Target, a NUDIX domain-containing protein: MDKACPVVLRNRENQLEILAFRHPLAGTQLVKGTIEPGEASFAASQRELFEEAGITLKAKDQLLKWQRRPDEPIWDIWVMEPGDHLPDCWDHYCEDDGGRLFHYFWHPLSLSTDSEWHPVFVDALTAIRETIVNTQHWRVK

Starting antibody Fv: VH: QVQLVQSGAEVKKPGASVKVSCKAFGYSFDYYAIHWVRQAPGQGLEWVGWIWPKSGNTRYAQKFQGRVTMTRDTSISTAYMELSRLRSDDTAVYYCARFDFDDDDGPEDYWGQGTMVTVSS VL: DIQMTQSPSSVSASVGDRVTIACQASQSIGRQLNWYQQRPGKAPQLLIYKASKLESGVPSRFSGSGSGTDFTLTINSLQPEDFATYYCQQDKDLPLTFGGGTKLEIK

Modelled complex:
């Protein structure tokens, strides 16, 4: 079952930052969710962002299709509208996950991940970073 | 297929230590936490703690803090739980388990067969 | 720590019966409640997650309900293989905690 991954970026002091969250049990992650039958991946990205983070942003560009291993789901990774207007951090109660409280924050894209990051998302972030460096069209303004 | 295989039964005296192993097959060992859960004879289930194999990060239930050490050897996909200063009420079956907290797909649980540890005076 | 209280501790029932098992959390856990079945000499097996969702391969005669602090496992039309011990477990916070178990016995 393929996944949608809405990447939200902001520019802070000429550094790109990516929206991440702390799962209370599984560590630091990016928003990700299963694409439902008949659903376009951009629409899944918008829906998952609302459900998981409580924010509404439109999908702008498909960044990459990423697969960690051949036997694992493909992630359709979308860059969303810029998040420069969003708070520096917030908590969101995610009803769809059985009522978990996720803590949202911004990770500088150039900063390496620490041991609090879920290992799958370390790999995903590496792929996202590499793709953004190669394309350069994600800049705010 | 995913499988967790544990070391054999142990008989110990009070005050000794025990180290139980849990070898993982069929998945990327580094990417999932290994939990330890125990069950005293005729009793319920009790979470002991977890280890994340990639980082080595651990958390222990407060009851076991200071007596339990969880480690791993990623080169052989094996997790370990060592419990020290054993008491008779540590007599239990000790399970290792992989719980998956995937919010979209639900948990996929895999349990080892259990290791009986008997502590008798 | 979140305490999980199960009732009853045991129940006797016949094949074909409907059985309900209750579980109460000491504080709200939303729907972060799992149900496990444990047969004698075996490791627990997940039946239900997020309070009401059936794990793959679990027969539809099992159902779960509840949110917040009060949860119920229901088994409709009990079968011989259903005689086991059942545990609720919360995964809202660490430490993970289990109910005391409900032993379901024949008759």
């Amino acid at each position: 079952m393929d996944k949608a991954c809405p990447v939200v970026l902001r520019n802070r002091e000429n550094q790109l930052e990516i929206l991440a969250f702390r799962h209370p049990l599984a560590g630091t992650q990016l928003v990700k969710g299963t694409i439902e039958p008949g659903e376009a991946s951009f629409a899944a990205s918008q829906r998952e962002l609302f459900e998981e983070a409580g924010i509404t942003l439109k999908a702008k560009d498909q960044l990459l299709k990423w697969q960690r291993r051949p036997d694992e789901p493909i992630w359709d990774i979308w860059v969303m509208e810029p998040g420069d207007h969003l708070p520096d951090c917030w908590d969101h109660y995610c009803e769809d996950d059985g009522g978990r409280l996720f803590h949202y924050f911004w990770h500088p894209l150039s900063l390496s991940t620490d041991s609090e990051w879920h290992p799958v998302f370390v790999d995903a972030l590496t792929a996202i970073r590499e793709t953004i460096v190669n394309t350069q069209h994600w800049r705010v303004k | 297929q995913v499988q967790l295989v544990q070391s054999g039964a142990e008989v110990k005296k009070p005050g000794a230590s025990v180290k139980v192993s849990c070898k993982a097959f069929g998945y990327s060992f580094d990417y999932y936490a290994i939990h330890w859960v125990r069950q005293a004879p005729g009793q319920g289930l009790e979470w002991v703690g977890w280890i994340w194999p990639k980082s080595g990060n651990t958390r222990y239930a407060q009851k076991f803090q200071g007596r339990v050490t969880m480690t791993r050897d990623t080169s052989i996909s094996t997790a370990y739980m060592e419990l020290s200063r054993l008491r008779s009420d540590d007599t239990a079956v000790y399970y290792c388990a992989r719980f998956d907290f995937d919010d979209d797909d639900g948990p996929e649980d895999y349990w080892g067969q259990g290791t009986m540890v008997t502590v008798s005076s | 720590d979140i305490q999980m209280t199960q009732s009853p501790s045991s129940v006797s029932a016949s094949v074909g019966d409907r059985v309900t098992i209750a579980c109460q959390a000491s504080q709200s856990i939303g729907r972060q409640l799992n149900w496990y079945q444990q047969r004698p000499g075996k490791a627990p097996q997940l039946l239900i997650y997020k309070a009401s969702k059936l794990e793959s391969g679990v027969p539809s005669r099992f159902s779960g309900s509840g949110s917040g602090t009060d949860f119920t496992l229901t088994i409709n039309s009990l079968q011989p293989e259903d005689f086991a011990t059942y545990y609720c477990q919360q995964d809202k916070d660490l430490p993970l905690t289990f109910g005391g178990g409900t032993k379901l016995e024949i008759k």

All structures and binding changes here are computed predictions, not experimental observations.

## Mutant 1

The swaps are H:tryptophan 52 to leucine and L:aspartate 91 to asparagine (H: and L: mark the sequentially numbered heavy and light chains; target residues have no prefix). H:Trp52 rests against Ala26 and His118, and L:Asp91 forms a salt bridge with Arg100. How does predicted affinity compare with the starting design's?

Result: It matches closely, and the start remains the parent sequence. H:Leu52 makes no steady contact, while L:Asn91 keeps only its backbone hydrogen bond to Arg100. Neither original side chain appears essential.

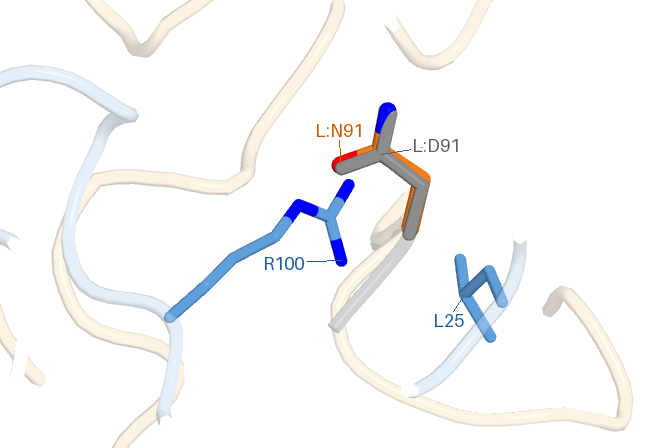
L:aspartate 91 to asparagine, with the old side chain gray, the new one orange, and target residues Leu25 and Arg100 blue. Throughout, dashed lines are the polar contacts of just the one model drawn; the text counts only contacts that most of the models share.

## Mutant 2

L:Leu94 lies against Leu25. Which way does predicted affinity move with L:leucine 94 to tyrosine?

Result: Upward, and the swap joins the parent sequence. Tyrosine keeps the packing and hydrogen-bonds to Leu25's backbone, which probably outweighs H:Trp50 losing contact with Leu25.

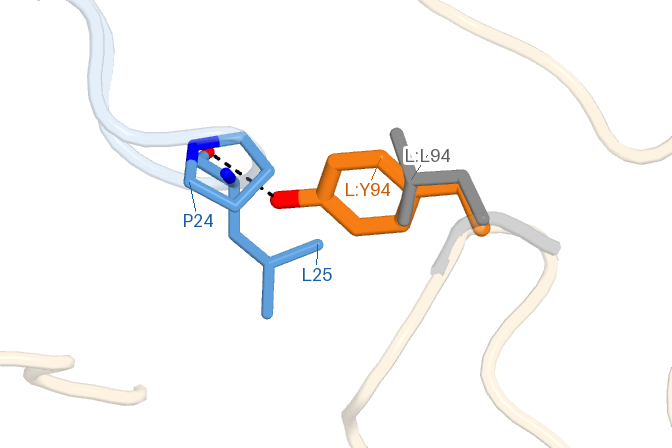
L:leucine 94 to tyrosine, beside Pro24 and Leu25.

## Mutant 3

H:Tyr31 packs against Arg68, Pro119, Val120 and Asp123, hydrogen-bonding to the last; H:Phe101 touches Leu25 and Ala26. Is H:tyrosine 31 to glycine with H:phenylalanine 101 to asparagine favourable?

Result: No, strongly unfavourable in the prediction. Both replacements merely graze the target, and hydrogen bonds to Ser115 and Asp96 disappear elsewhere, although H:Asp30 gains a salt bridge to Arg68. Lost aromatic packing is the likely cause, with each swap's share unknown.

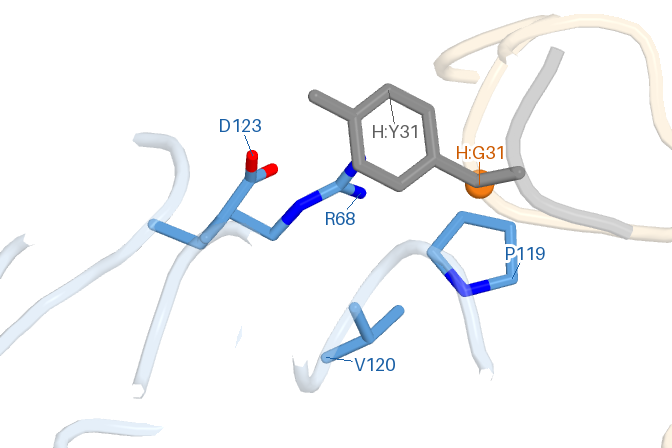
H:tyrosine 31 to glycine, with Arg68, Pro119, Val120 and Asp123.

## Mutant 4

H:Asp105 pairs with Lys3 and hydrogen-bonds to Thr34; L:Tyr94 bonds to Leu25's backbone. Weaker or stronger: H:aspartate 105 to tyrosine with L:tyrosine 94 to proline?

Result: Much weaker, as modelled. H:Tyr105 touches Met1 and Thr34, while L:Pro94 and H:Trp50 touch Leu25. This packing apparently cannot replace the lost salt bridge and hydrogen bonds.

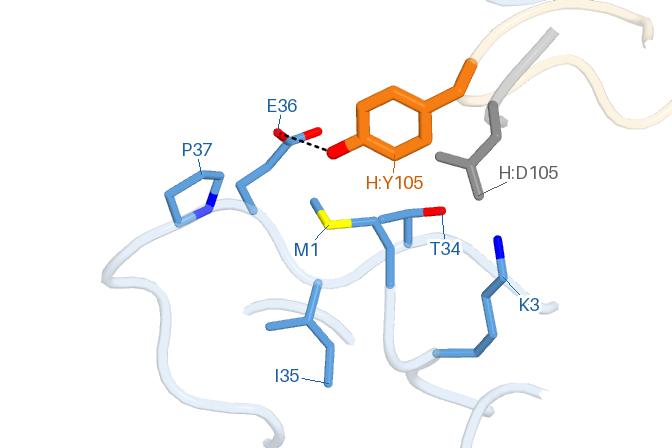
H:aspartate 105 to tyrosine, near Met1, Lys3 and Thr34.

## Mutant 5

H:Asp103 sits near the similarly charged Asp97; L:Arg31 hydrogen-bonds to the backbones of Glu95 and Gly98. Any benefit from H:aspartate 103 to threonine with L:arginine 31 to serine?

Result: None; the pair is a predicted liability. H:Thr103 only brushes Asp97, and L:Ser31 holds Gly98 but loses Glu95. Losing arginine's reach may cost more than easing the repulsion gains.

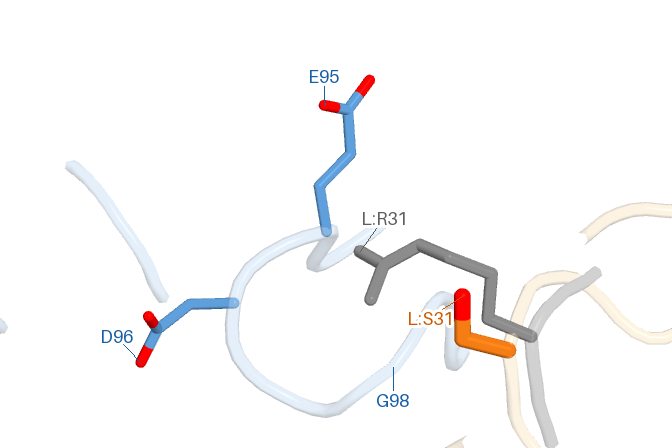
L:arginine 31 to serine, with Glu95, Asp96 and Gly98.

## Mutant 6

H:Asp104 forms a salt bridge with Lys32, touches Gly33 and bonds to Thr34's backbone. Does H:aspartate 104 to asparagine leave the target more firmly bound?

Result: No, less firmly in the model. Asparagine still touches Gly33 and bonds to Lys32's backbone, but loses the salt bridge and the Thr34 bond. With size nearly unchanged, charge probably explains the difference.

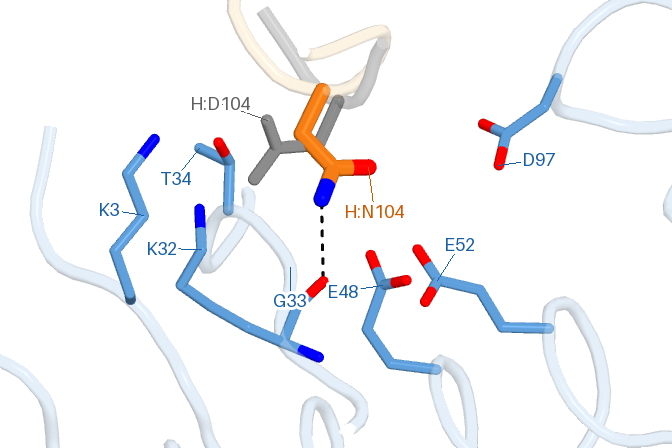
H:aspartate 104 to asparagine, beside Lys32, Gly33 and Thr34.

## Mutant 7

L:Asp91 holds Arg100 through both charge and backbone. How does L:aspartate 91 to tryptophan compare with the parent sequence?

Result: Its predicted affinity falls short. Tryptophan keeps the backbone bond and reaches Leu25, but the salt bridge goes, as does L:Lys50's bond to Asp96. Mutant 1 tolerates losing this bridge, so bulk may be the greater problem.

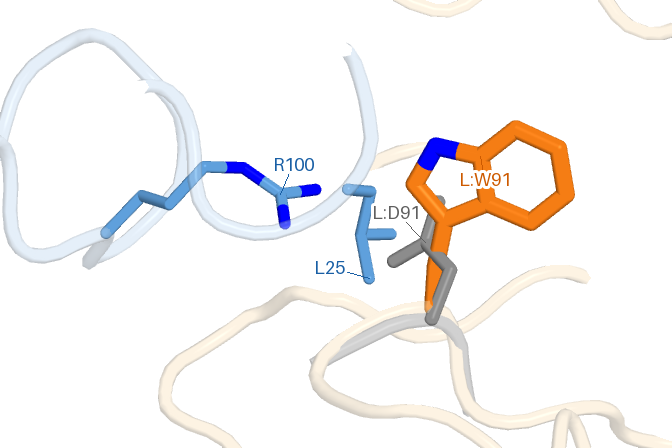
L:aspartate 91 to tryptophan, with Leu25 and Arg100.

## Mutant 8

L:Gln32 hydrogen-bonds to Arg100 and the backbones of Asp97 and Gly98. Where does computed affinity go with L:glutamine 32 to aspartate?

Result: Sharply downward. Only packing against Arg100 survives. Aspartate is shorter, cannot donate side-chain hydrogen bonds and brings negative charge to an acidic loop, all plausible penalties.

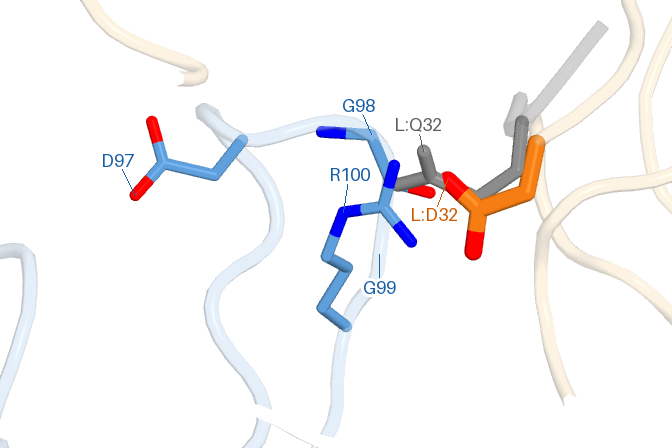
L:glutamine 32 to aspartate, beside Asp97, Gly98, Gly99 and Arg100.

## Mutant 9

H:Lys54 leans on Pro119, and L:Tyr94 bonds to Leu25's backbone. Is H:lysine 54 to tyrosine with L:tyrosine 94 to leucine a favourable change?

Result: No, it is predicted to be unfavourable. H:Tyr54 adds contact with Val122, but L:Leu94 lacks the hydrogen bond. Undoing mutant 2 probably contributes; the effect of H:Tyr54 alone is unknown.

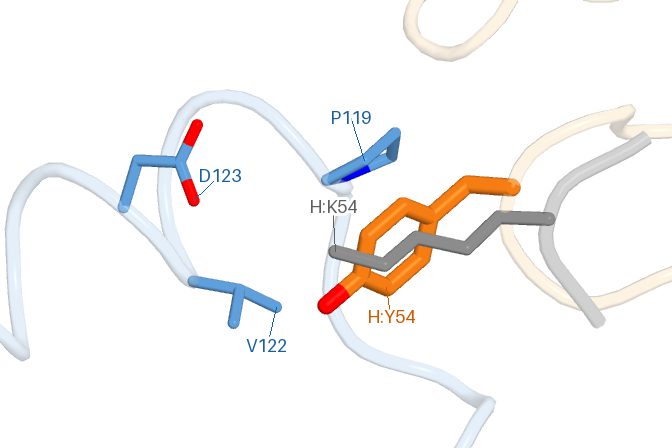
H:lysine 54 to tyrosine, near Pro119, Val122 and Asp123.

## Mutant 10

H:Asn57 hydrogen-bonds to Ser115. Is binding weaker or stronger with H:asparagine 57 to histidine?

Result: Weaker, by prediction. Histidine loses that bond and only skims Glu116, suggesting that its ring cannot reproduce the small amide's geometry.

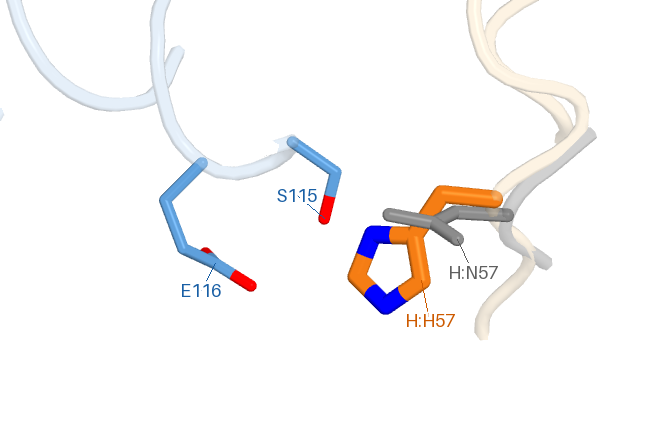
H:asparagine 57 to histidine, with Ser115 and Glu116.

## Mutant 11

H:Tyr31 spans Arg68, Pro119, Val120 and Asp123. Any binding benefit from H:tyrosine 31 to asparagine?

Result: None; modelled binding worsens. Asparagine bonds to Arg68 and touches Val120 but loses Pro119 and Asp123, while H:Lys54 now lies near the positive Arg68. A small polar group seems unable to cover this patch.

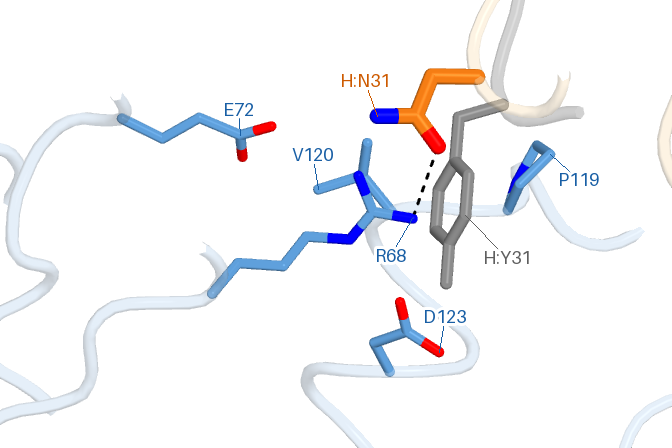
H:tyrosine 31 to asparagine, among Arg68, Pro119, Val120 and Asp123.

## Mutant 12

H:Ser28 hydrogen-bonds to Arg68 and Arg69. Is the target held more firmly after H:serine 28 to aspartate?

Result: Yes, more firmly in the prediction, and the swap enters the parent sequence. Aspartate forms salt bridges with both arginines and packs against Arg69, apparently outweighing repulsion from nearby Glu72.

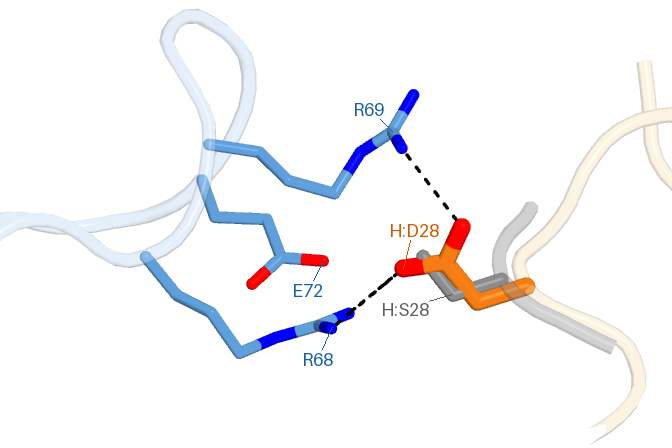
H:serine 28 to aspartate, with Arg68, Arg69 and Glu72.

## Mutant 13

H:Asp28 pairs with Arg68 and Arg69; H:Asp104 now pairs with Lys3 and contacts Gly33 and Thr34. How does H:aspartate 28 to histidine with H:aspartate 104 to glutamate compare with the parent sequence?

Result: It trails in computed affinity. H:His28 scarcely reaches Arg69. H:Glu104 bonds to Thr34 but loses Lys3 and approaches the acidic Glu48 and Glu52. Either swap could be responsible, and a new salt bridge from H:Lys54 to Asp123 does not compensate.

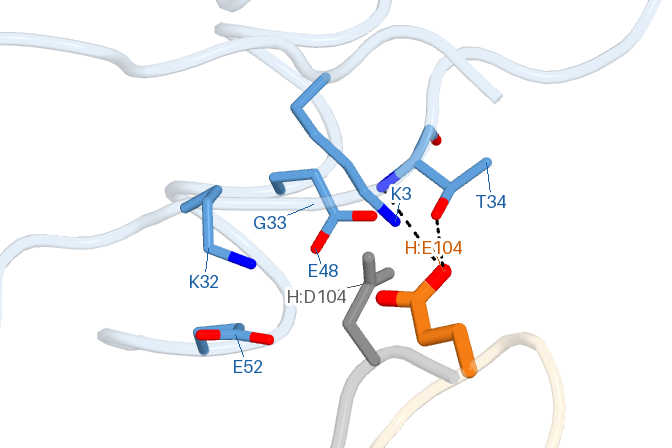
H:aspartate 104 to glutamate, near Lys3, Thr34, Glu48 and Glu52.

## Mutant 14

H:Asp28 bridges Arg68 and Arg69. Which way does predicted affinity move with H:aspartate 28 to tyrosine?

Result: Downward. Tyrosine packs against Arg69 and hydrogen-bonds to it, but the salt bridges vanish. The arginines seem to reward charge more than size here.

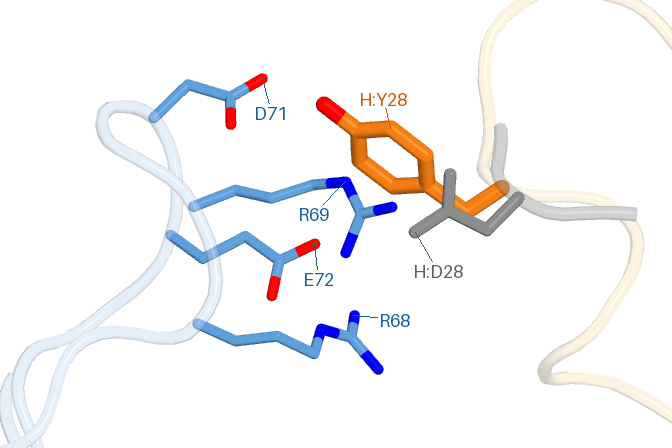
H:aspartate 28 to tyrosine, beside Arg68, Arg69 and Glu72.

## Mutant 15

L:Lys92 only brushes Pro24, Leu25 and Arg100. Is L:lysine 92 to isoleucine favourable?

Result: Neutral in the model, so the parent sequence stays. Isoleucine grazes the same residues plus Gly99, and H:Asp28 loses its packing against Arg69. This light-chain position appears peripheral.

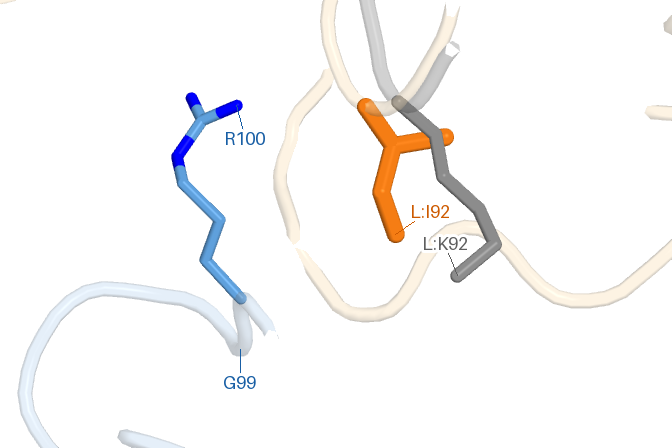
L:lysine 92 to isoleucine, with Gly99 and Arg100.

## Mutant 16

H:Trp52 contacts Ala26, His118 and Pro119, while L:Lys92 skims Pro24, Leu25 and Arg100. Weaker or stronger: H:tryptophan 52 to leucine with L:lysine 92 to leucine?

Result: Stronger, as predicted, and both swaps join the parent sequence. H:Leu52 keeps only Pro119, and L:Leu92 makes glancing contacts. Elsewhere, H:Asn57 and L:Lys50 gain bonds to the backbones of Ser115 and Asp97 respectively, and L:Gln32 shifts a bond from Gly98 to Gly99. The leucines' own contacts do not explain the gain; their neighbours may settle better. Neither swap can take sole credit.

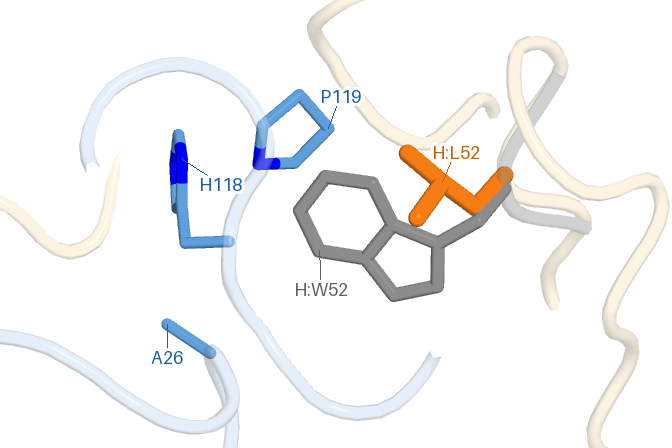
H:tryptophan 52 to leucine, near Ala26, His118 and Pro119.

## Mutant 17

H:Tyr31 still covers Arg68, Pro119 and Val120 and bonds to Asp123. Any benefit from H:tyrosine 31 to aspartate?

Result: None; it is a predicted liability. H:Asp31 pairs with Arg68 and Arg69 but sits near Glu72, while H:Asp28 loses its Arg68 bridge and H:Tyr32 loses His118. The new acid probably competes with H:Asp28 while sacrificing the ring's packing.

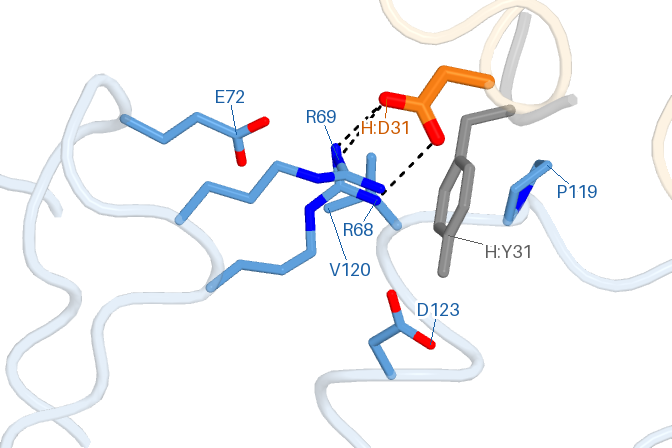
H:tyrosine 31 to aspartate, with Arg68, Arg69, Glu72 and Asp123.

## What the target wants

The best design carries H:serine 28 to aspartate, H:tryptophan 52 to leucine, L:lysine 92 to leucine and L:leucine 94 to tyrosine. It is predicted to bind far better than the start, with a confidently modelled interface.

Final sequence: VH: QVQLVQSGAEVKKPGASVKVSCKAFGYDFDYYAIHWVRQAPGQGLEWVGWILPKSGNTRYAQKFQGRVTMTRDTSISTAYMELSRLRSDDTAVYYCARFDFDDDDGPEDYWGQGTMVTVSS VL: DIQMTQSPSSVSASVGDRVTIACQASQSIGRQLNWYQQRPGKAPQLLIYKASKLESGVPSRFSGSGSGTDFTLTINSLQPEDFATYYCQQDLDYPLTFGGGTKLEIK

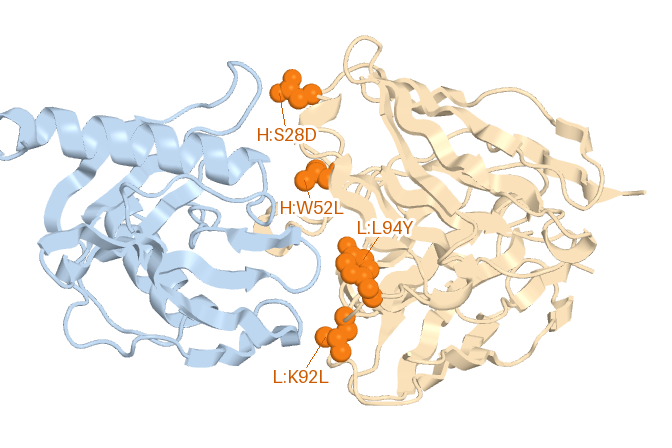
The final complex, with the target pale blue, the binder pale orange and side chains that differ from the start as orange spheres.

On the heavy chain, the predictions favour aspartate at H:28 facing Arg68 and Arg69, tyrosine at H:31 covering Pro119, Val120 and Asp123, and a small amide at H:57 for Ser115. They favour a short acid at H:104, although its salt bridges vary and are absent from the final model, and probably another at H:105 near Lys3.

On the light chain, they favour side chains that hydrogen-bond to the target's backbone: L:Gln32 at the Asp97 loop, L:Tyr94 at Leu25 and possibly L:Arg31 at Glu95. Leucines at H:52 and L:92 are favoured as a pair.

The predictions argue against shrinking H:Tyr31, neutralising H:Asp28 or H:Asp104, putting a bulky ring at L:91, or placing an acid at L:32. A new salt bridge appears most useful where it leaves existing packing intact.